Binding of a nanobody to an archaeal HEPN domain-containing protein

Target, a HEPN domain-containing protein from Archaea: MCLAEVERCFNKGLLQKRGPSIDLARKSIRQADIFLKDAGKLIDSDMTRMSVLALYNAFFHAARALLFKDGIKERSHFCVARYVESEYVLNNRLDKRFVLFLDSLRDMRHNTQYSLDFVEVDEDLNIIYNTCLEFIGEMKKLIE

Starting nanobody (both chains numbered sequentially): EVQLVESGGGLVQAGGSLRLSCVASGIELLAHKIAWYRQPPGNERDWVATIKLGGPKYADSVKGRFTVSRDNAKNTLYLQMNSLEPEDTATYYCWDENDKIWGQGTLVTVSS

Predicted complex (target, then binder):
Amino acid sequence: MCLAEVERCFNKGLLQKRGPSIDLARKSIRQADIFLKDAGKLIDSDMTRMSVLALYNAFFHAARALLFKDGIKERSHFCVARYVESEYVLNNRLDKRFVLFLDSLRDMRHNTQYSLDFVEVDEDLNIIYNTCLEFIGEMKKLIE
Amino acid sequence: EVQLVESGGGLVQAGGSLRLSCVASGIELLAHKIAWYRQPPGNERDWVATIKLGGPKYADSVKGRFTVSRDNAKNTLYLQMNSLEPEDTATYYCWDENDKIWGQGTLVTVSS
Repeated sequence: MCLAEVERCFNKGLLQKRGPSIDLARKSIRQADIFLKDAGKLIDSDMTRMSVLALYNAFFHAARALLFKDGIKERSHFCVARYVESEYVLNNRLDKRFVLFLDSLRDMRHNTQYSLDFVEVDEDLNIIYNTCLEFIGEMKKLIE
Repeated sequence: EVQLVESGGGLVQAGGSLRLSCVASGIELLAHKIAWYRQPPGNERDWVATIKLGGPKYADSVKGRFTVSRDNAKNTLYLQMNSLEPEDTATYYCWDENDKIWGQGTLVTVSS
């Protein structure tokens, strides 16, 4: 269960309470924008492996903005996703598909040497890119 | 509401091929971890294959014979089954691991 996973993250110190910072949240969103711009260029250049890494970093920094806003320090990328799911998705403040893409990209990043099995890679990357653009927009709204 | 609807099952002779479809609604398939399971008559459901972002995985019993693919525009998952054997006779189900939702199933019968 998602709630049990986020609780375990805190108990293991993989999520820690810190002072909230809207300034760091805004900087994290700017990082997400930068990685997404880089991803767009990489996709256009058929650089599939690097595109996946850039897309993941865009999603990650967008998600991390919520942790900065809420005063949470992460030590695990897995736990970032669990926090956003528990505090935003389950409370109907964010569509679950964004966290599902975050999880899927994290897994795909770990298996980058096998990602070349995708037949329709360009189509998938463009869909992921557009989803990330939406996610960043939602993060901007939630930070305000 | 999330729904998975399987189709494409039927009767086929051993050595033949069949393609199953799993149409999803209420979700974006690309983001989800979806699996095919099968339930032989009188037995438990067995894992067949999983597709997720980053590539498919297969049970040893079907490697080289079955292929999973996805059509994002149709929000549809496919299971291509080649070199079918009577032991492949089962009701085949889609499973959404993220939402914990089963499809209704489609029956595949492989005759000798």

All structures and binding outcomes described here were computed rather than measured.

1. H32->M, in CDR1, was evaluated against the starting design, the first reference, and the predicted effect on binding was strongly unfavorable. The binder's H32 had rested against L100 on a target helix, whereas the variant could not be placed with confidence. Methionine is hydrophobic enough to suit a leucine, so the histidine ring's shape or polarity may have mattered.

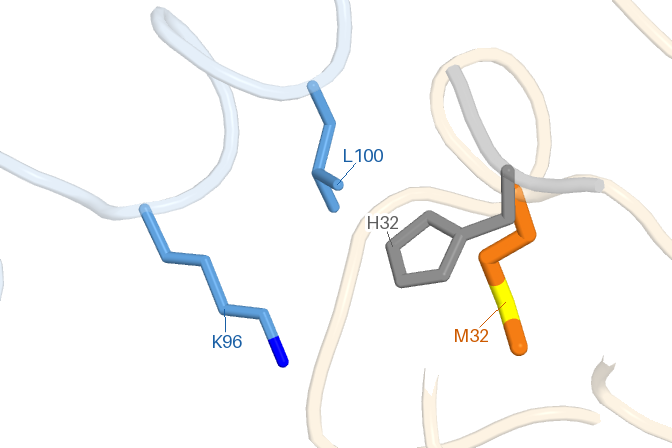
H32->M near target K96 and L100, with the old side chain in gray, the new one in orange and target residues in blue. Throughout, dashed lines are the polar contacts of just the one model drawn; the text follows the consensus of the predictions, so the two can differ.

2. Incorporating L30->R/G54->N/G55->F was predicted to reduce affinity sharply. In the reference, L30 of CDR1 lay against target F101, D124 and I127. In CDR2, G54 only grazed target M108, Y114 and F118, and G55 made no lasting contact. No reliable complex emerged, and the effects of the new charge and the lost glycines could not be separated.

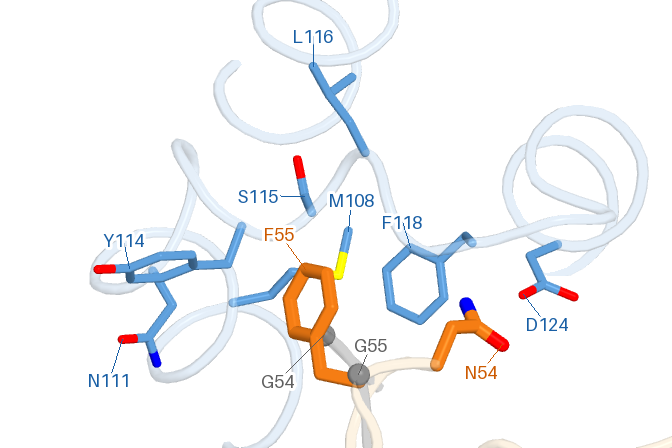
G54->N and G55->F, laid onto the reference pose, near target M108, Y114 and F118.

3. The predicted effect of E28->Y/A31->Y/G55->L was much weaker binding. In CDR1, E28 had formed a salt bridge with target R97 and touched F101, while A31 sat against L100 and F101 and hydrogen-bonded to S104 through its backbone. The variant had no dependable pose. All three swaps added bulk, so crowding was plausible, although none could be singled out.

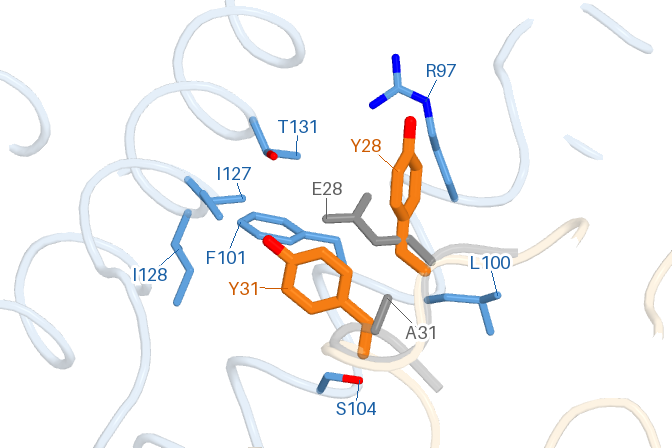
E28->Y and A31->Y near target R97, L100, F101 and S104.

4. L30->R alone was assessed, and the prediction was strongly unfavorable. Leucine's packing against target F101, D124 and I127 gave way to an uncertain pose. Arginine might have paired with the aspartate, but its long, charged side chain was probably a poor match for the nonpolar neighbors. This swap was enough to produce a loss like that of variant 2.

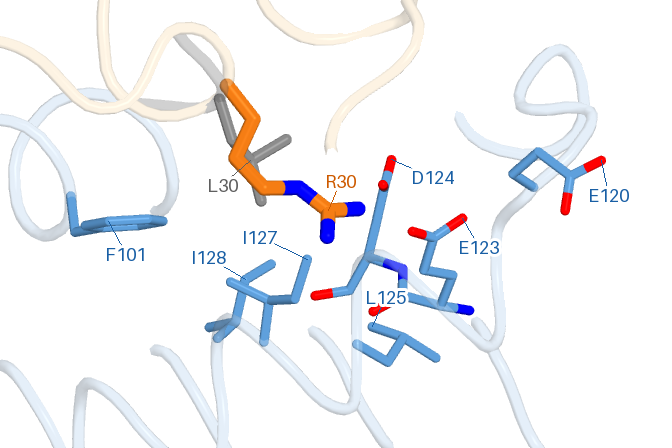
L30->R, laid onto the reference pose, near target F101, D124 and I127.

5. Introducing A31->L was expected to lower affinity greatly. Alanine had fitted against target L100 and F101 with its backbone bonded to S104, and with leucine no convincing complex was found. The loop presumably approached the helix too closely here to admit a larger, branched side chain, even a hydrophobic one.

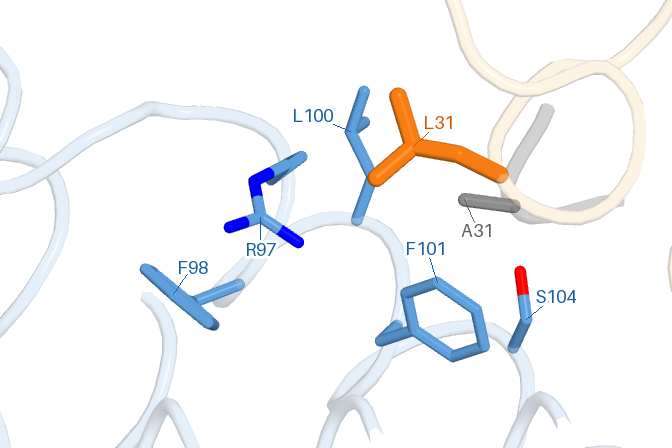
A31->L near target L100, F101 and S104.

6. With L30->Y, modelled binding became much weaker. Tyrosine could in principle have stacked on target F101, but no trustworthy arrangement replaced the leucine's contacts with F101, D124 and I127. A broad, rigid ring seemed ill suited to the space that the compact leucine had occupied.

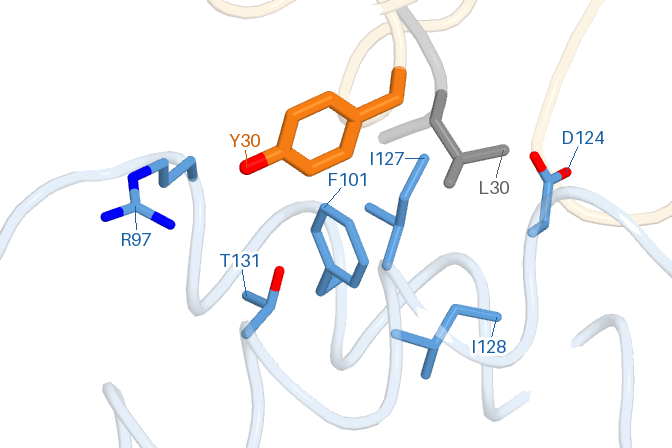
L30->Y near target F101, D124 and I127.

7. For L53->M, in CDR2, the computed verdict on binding was favorable. Leucine had contacted the target's helical residues S104, L105, M108 and I128. Methionine kept these and also reached F101, while the neighboring binder residue K52 gained a salt bridge with target D107. The longer, unbranched side chain probably adapted better to this largely hydrophobic patch. The variant became the reference.

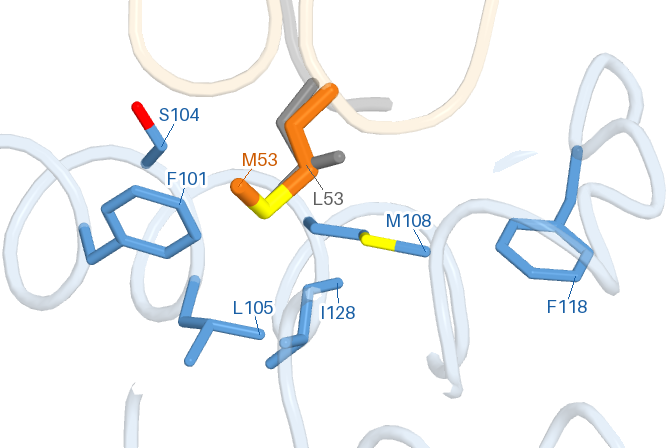
L53->M near target F101, S104, L105, M108 and I128.

8. Incorporating M53->L/K57->D/N98->D was predicted to reduce affinity. The restored leucine did not reach target L105, and the salt bridge from binder K52 to target D107 disappeared. Position 57 stayed clear of the target. In CDR3, D98 kept the asparagine's contact with target L100 and added a hydrogen bond to K96 involving the backbone. Undoing the previous gain was a plausible cause, but the aspartates were not tested separately.

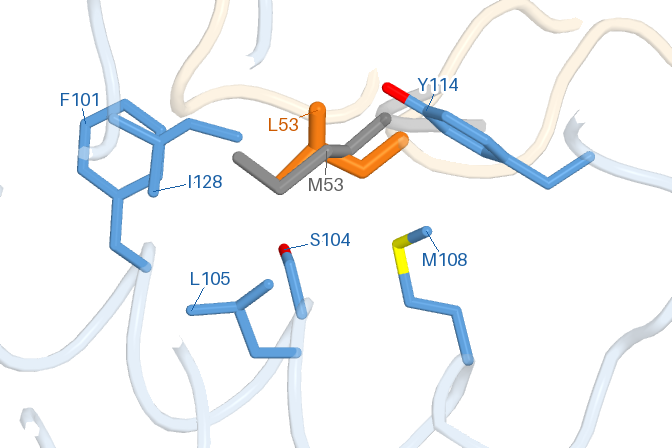
M53->L near target F101, S104, L105, M108 and I128.

9. The expected effect of M53->H was far weaker binding. Methionine had spanned target F101, S104, L105, M108 and I128, but the histidine variant could not be positioned reliably. A short, rigid ring with polar nitrogens was presumably a poor substitute for a pliable chain on this mostly nonpolar surface.

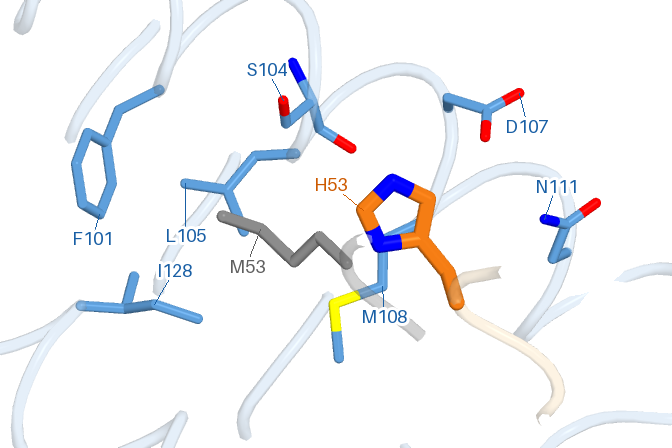
M53->H, laid onto the reference pose, near target F101, L105, M108 and I128.

10. L30->S was evaluated, and the predicted effect was strongly unfavorable. The binder no longer had a well-defined pose. Serine was probably too small and polar to cover target F101 and I127 as leucine had. Taken with the arginine and tyrosine results, this suggested that position 30 needed the right volume as well as nonpolar character.

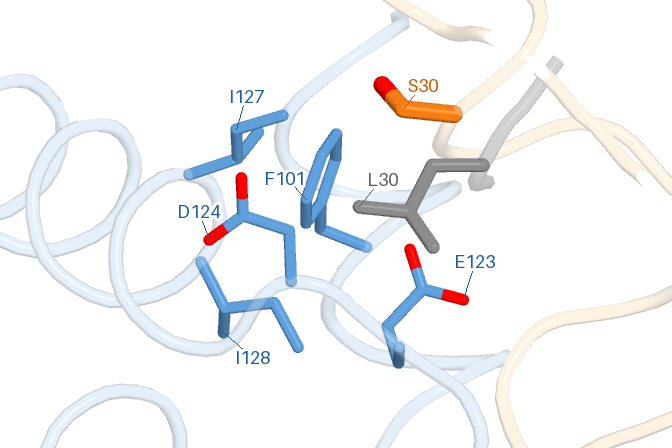
L30->S near target F101, D124 and I127.

11. Introducing L30->R/A31->P/P56->F was expected to lower affinity. R30 still touched target F101 and I127 and formed a salt bridge with E123. P31 preserved alanine's contacts, while F56 in CDR2 lost proline's faint contact with target V119.

Target E123 also engaged binder M53, G54 and framework R70. Meanwhile, R70 lost its salt bridge with target D124, and framework N72 lost its hydrogen bond to D124 and its contact with I127. The new interactions apparently did not compensate. Arginine was the natural suspect after variant 4, but it was not isolated here.

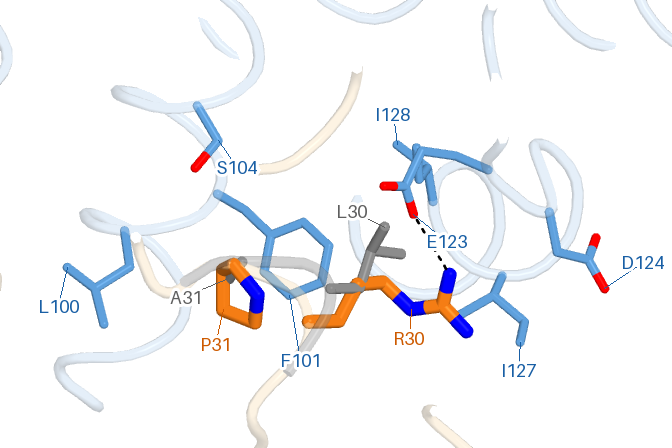
L30->R and A31->P near target L100, F101, S104, E123 and I127.

12. With L30->H, binding was predicted to be much weaker. The leucine's seat against target F101 and I127 was lost to an ill-defined pose. Histidine is fairly close to leucine in size but flat and polar, which suggested that volume alone was insufficient here.

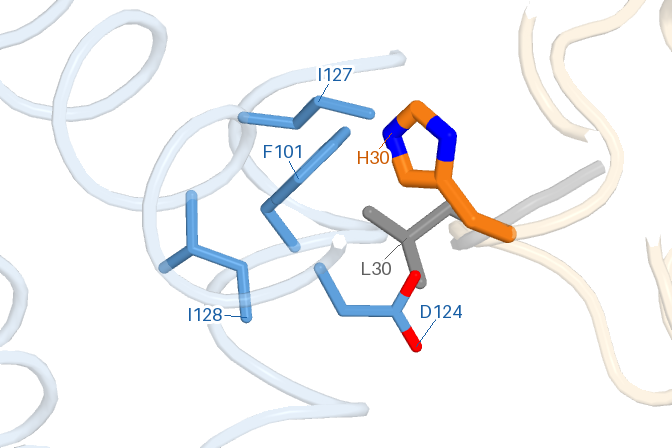
L30->H, laid onto the reference pose, near target F101, D124 and I127.

13. For G54->Y/G55->D/P56->V, the computed verdict was strongly unfavorable. All three original CDR2 residues had merely brushed target V119, with G54 also skimming M108, yet replacing them left no credible complex. Such light contacts did not explain the loss. Glycine and proline have unusual backbone preferences, so the swaps may have reshaped the loop that presented M53.

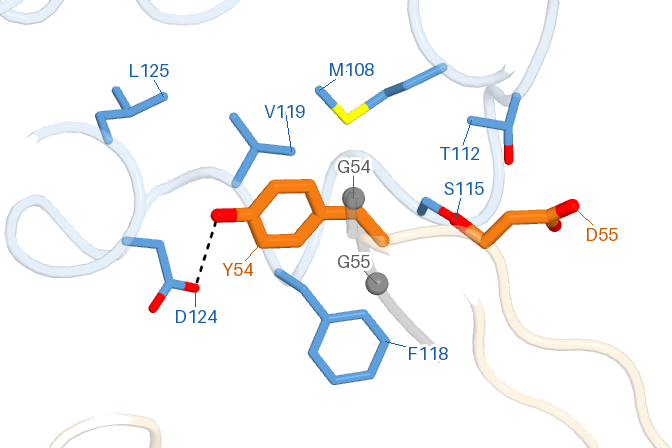
G54->Y and G55->D near target M108, F118 and V119.

14. Incorporating A31->P alone was predicted to boost affinity. Like alanine, proline lay against target L100 and F101 and kept the backbone hydrogen bond to S104, so the contacts did not account for the gain. Its compact ring may have stiffened CDR1 in a suitable shape while fitting where leucine apparently could not. The result also suggested that proline had not caused the loss in variant 11. This variant became the reference.

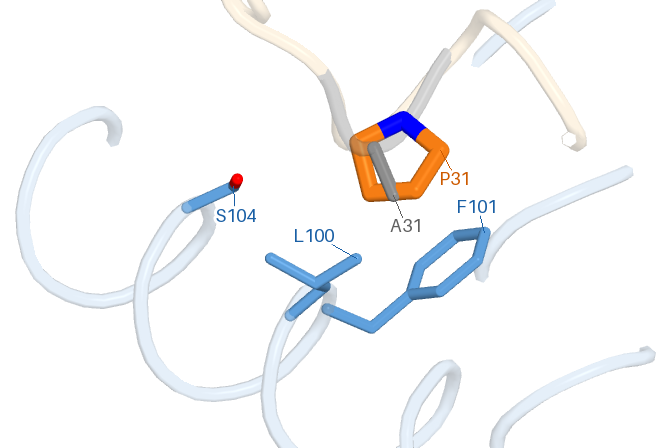
A31->P near target L100, F101 and S104.

15. The predicted effect of E28->F/P56->T/D99->E was stronger binding. F28 gave up the glutamate's salt bridge with target R97, kept contact with F101 and reached I127, extending the hydrophobic cover beside binder L30. T56 lost the slight contact with target V119, and E99 in CDR3 maintained the salt bridge with K96. A potentially repulsive approach of binder D71 to target E123 also disappeared. The aromatic packing was a reasonable explanation, but no swap was tested alone. All three passed into the new reference.

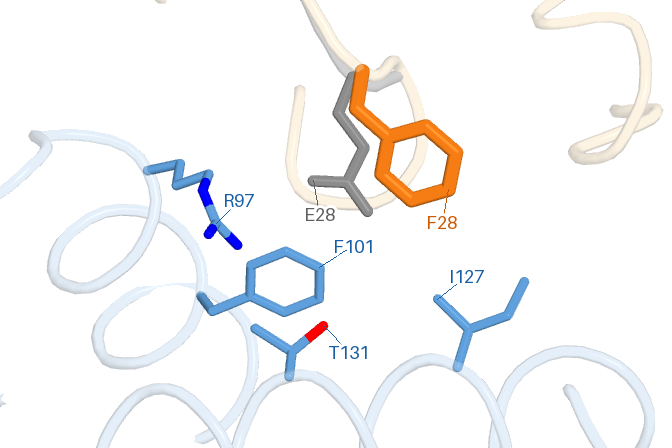
E28->F near target R97, F101 and I127.

16. G54->I was assessed, and the prediction for binding was unfavorable. Where glycine had scarcely met target M108, isoleucine contacted M108, L116, F118, L125 and I128, and the binder shifted on the target. The added hydrophobic contact may have come at the price of a strained loop or a poorer fit elsewhere.

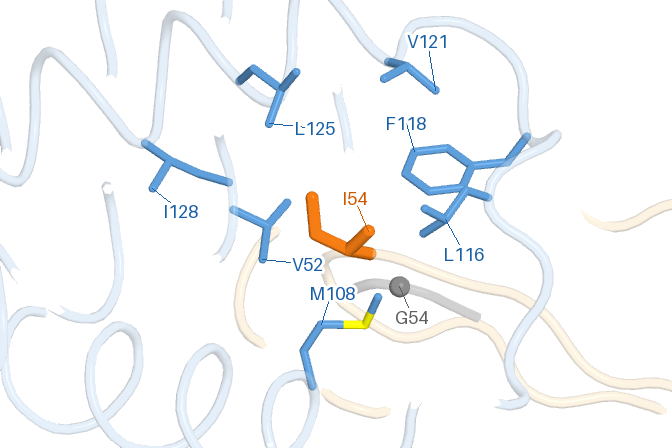
G54->I near target M108, L116, F118, L125 and I128.

17. Introducing M53->Y was expected to lower affinity greatly. Tyrosine retained target S104, M108 and I128 but lost F101 and L105. Binder L30 exchanged target I127 for I128, and K52 lost its salt bridge with D107. The bulky ring probably could not settle where methionine had, disturbing the neighboring contacts.

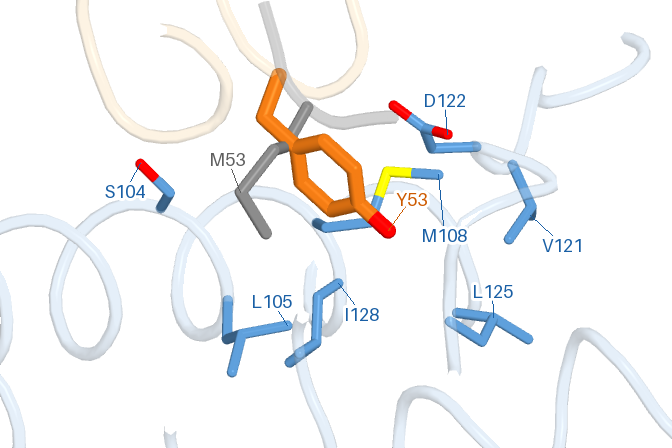
M53->Y near target S104, L105, M108 and I128.

18. With M53->F, modelled binding became far weaker. Phenylalanine touched the same target residues as methionine, F101, S104, L105, M108 and I128, so the contacts did not explain the result. Since histidine and tyrosine had also fared badly, the site seemed to disfavor rigid rings whether or not they were polar.

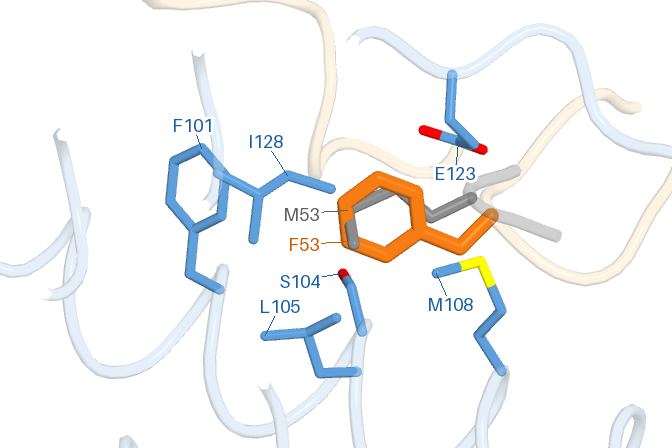
M53->F near target F101, S104, L105, M108 and I128.

The best design was variant 15, which carried E28->F/A31->P/L53->M/P56->T/D99->E relative to the start. It had a confidently modelled interface and was predicted to bind far better than the starting nanobody.

Final sequence: EVQLVESGGGLVQAGGSLRLSCVASGIFLLPHKIAWYRQPPGNERDWVATIKMGGTKYADSVKGRFTVSRDNAKNTLYLQMNSLEPEDTATYYCWDENEKIWGQGTLVTVSS

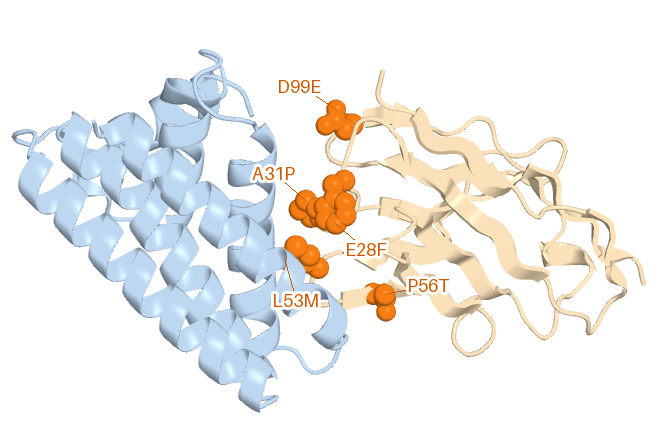
The final complex, with the target in pale blue, the binder in pale orange and side chains that differ from the start as orange spheres.

The predictions favored a binder that closely covered the target's helical, hydrophobic surface of L100, F101, L105, M108, I127 and I128. Binder positions 30, 31 and 53 carried the center of this interface. Position 30 favored leucine over charged, polar or aromatic replacements. Position 31 needed a compact residue with its backbone bonded to target S104, and proline did best. Position 53 favored flexible, nonpolar methionine over leucine and, by a wide margin, over rings.

Around this center, the favored design placed F28 against target F101 and I127, framework N72 against I127, and H32 and N98 against L100, with histidine much preferred to methionine at 32. A basic residue at binder position 52 paired with target D107, and an acidic one at 99 with K96. The starting salt bridges to target R97 and D124 appeared dispensable.

The predictions argued against polarity at 30, branched bulk at 31, rings at 53 and a large side chain at 54. Keeping G55 was also the cautious choice, although it was only ever replaced alongside other residues. Throughout, a side chain's fit appeared to matter more than how many target residues it touched.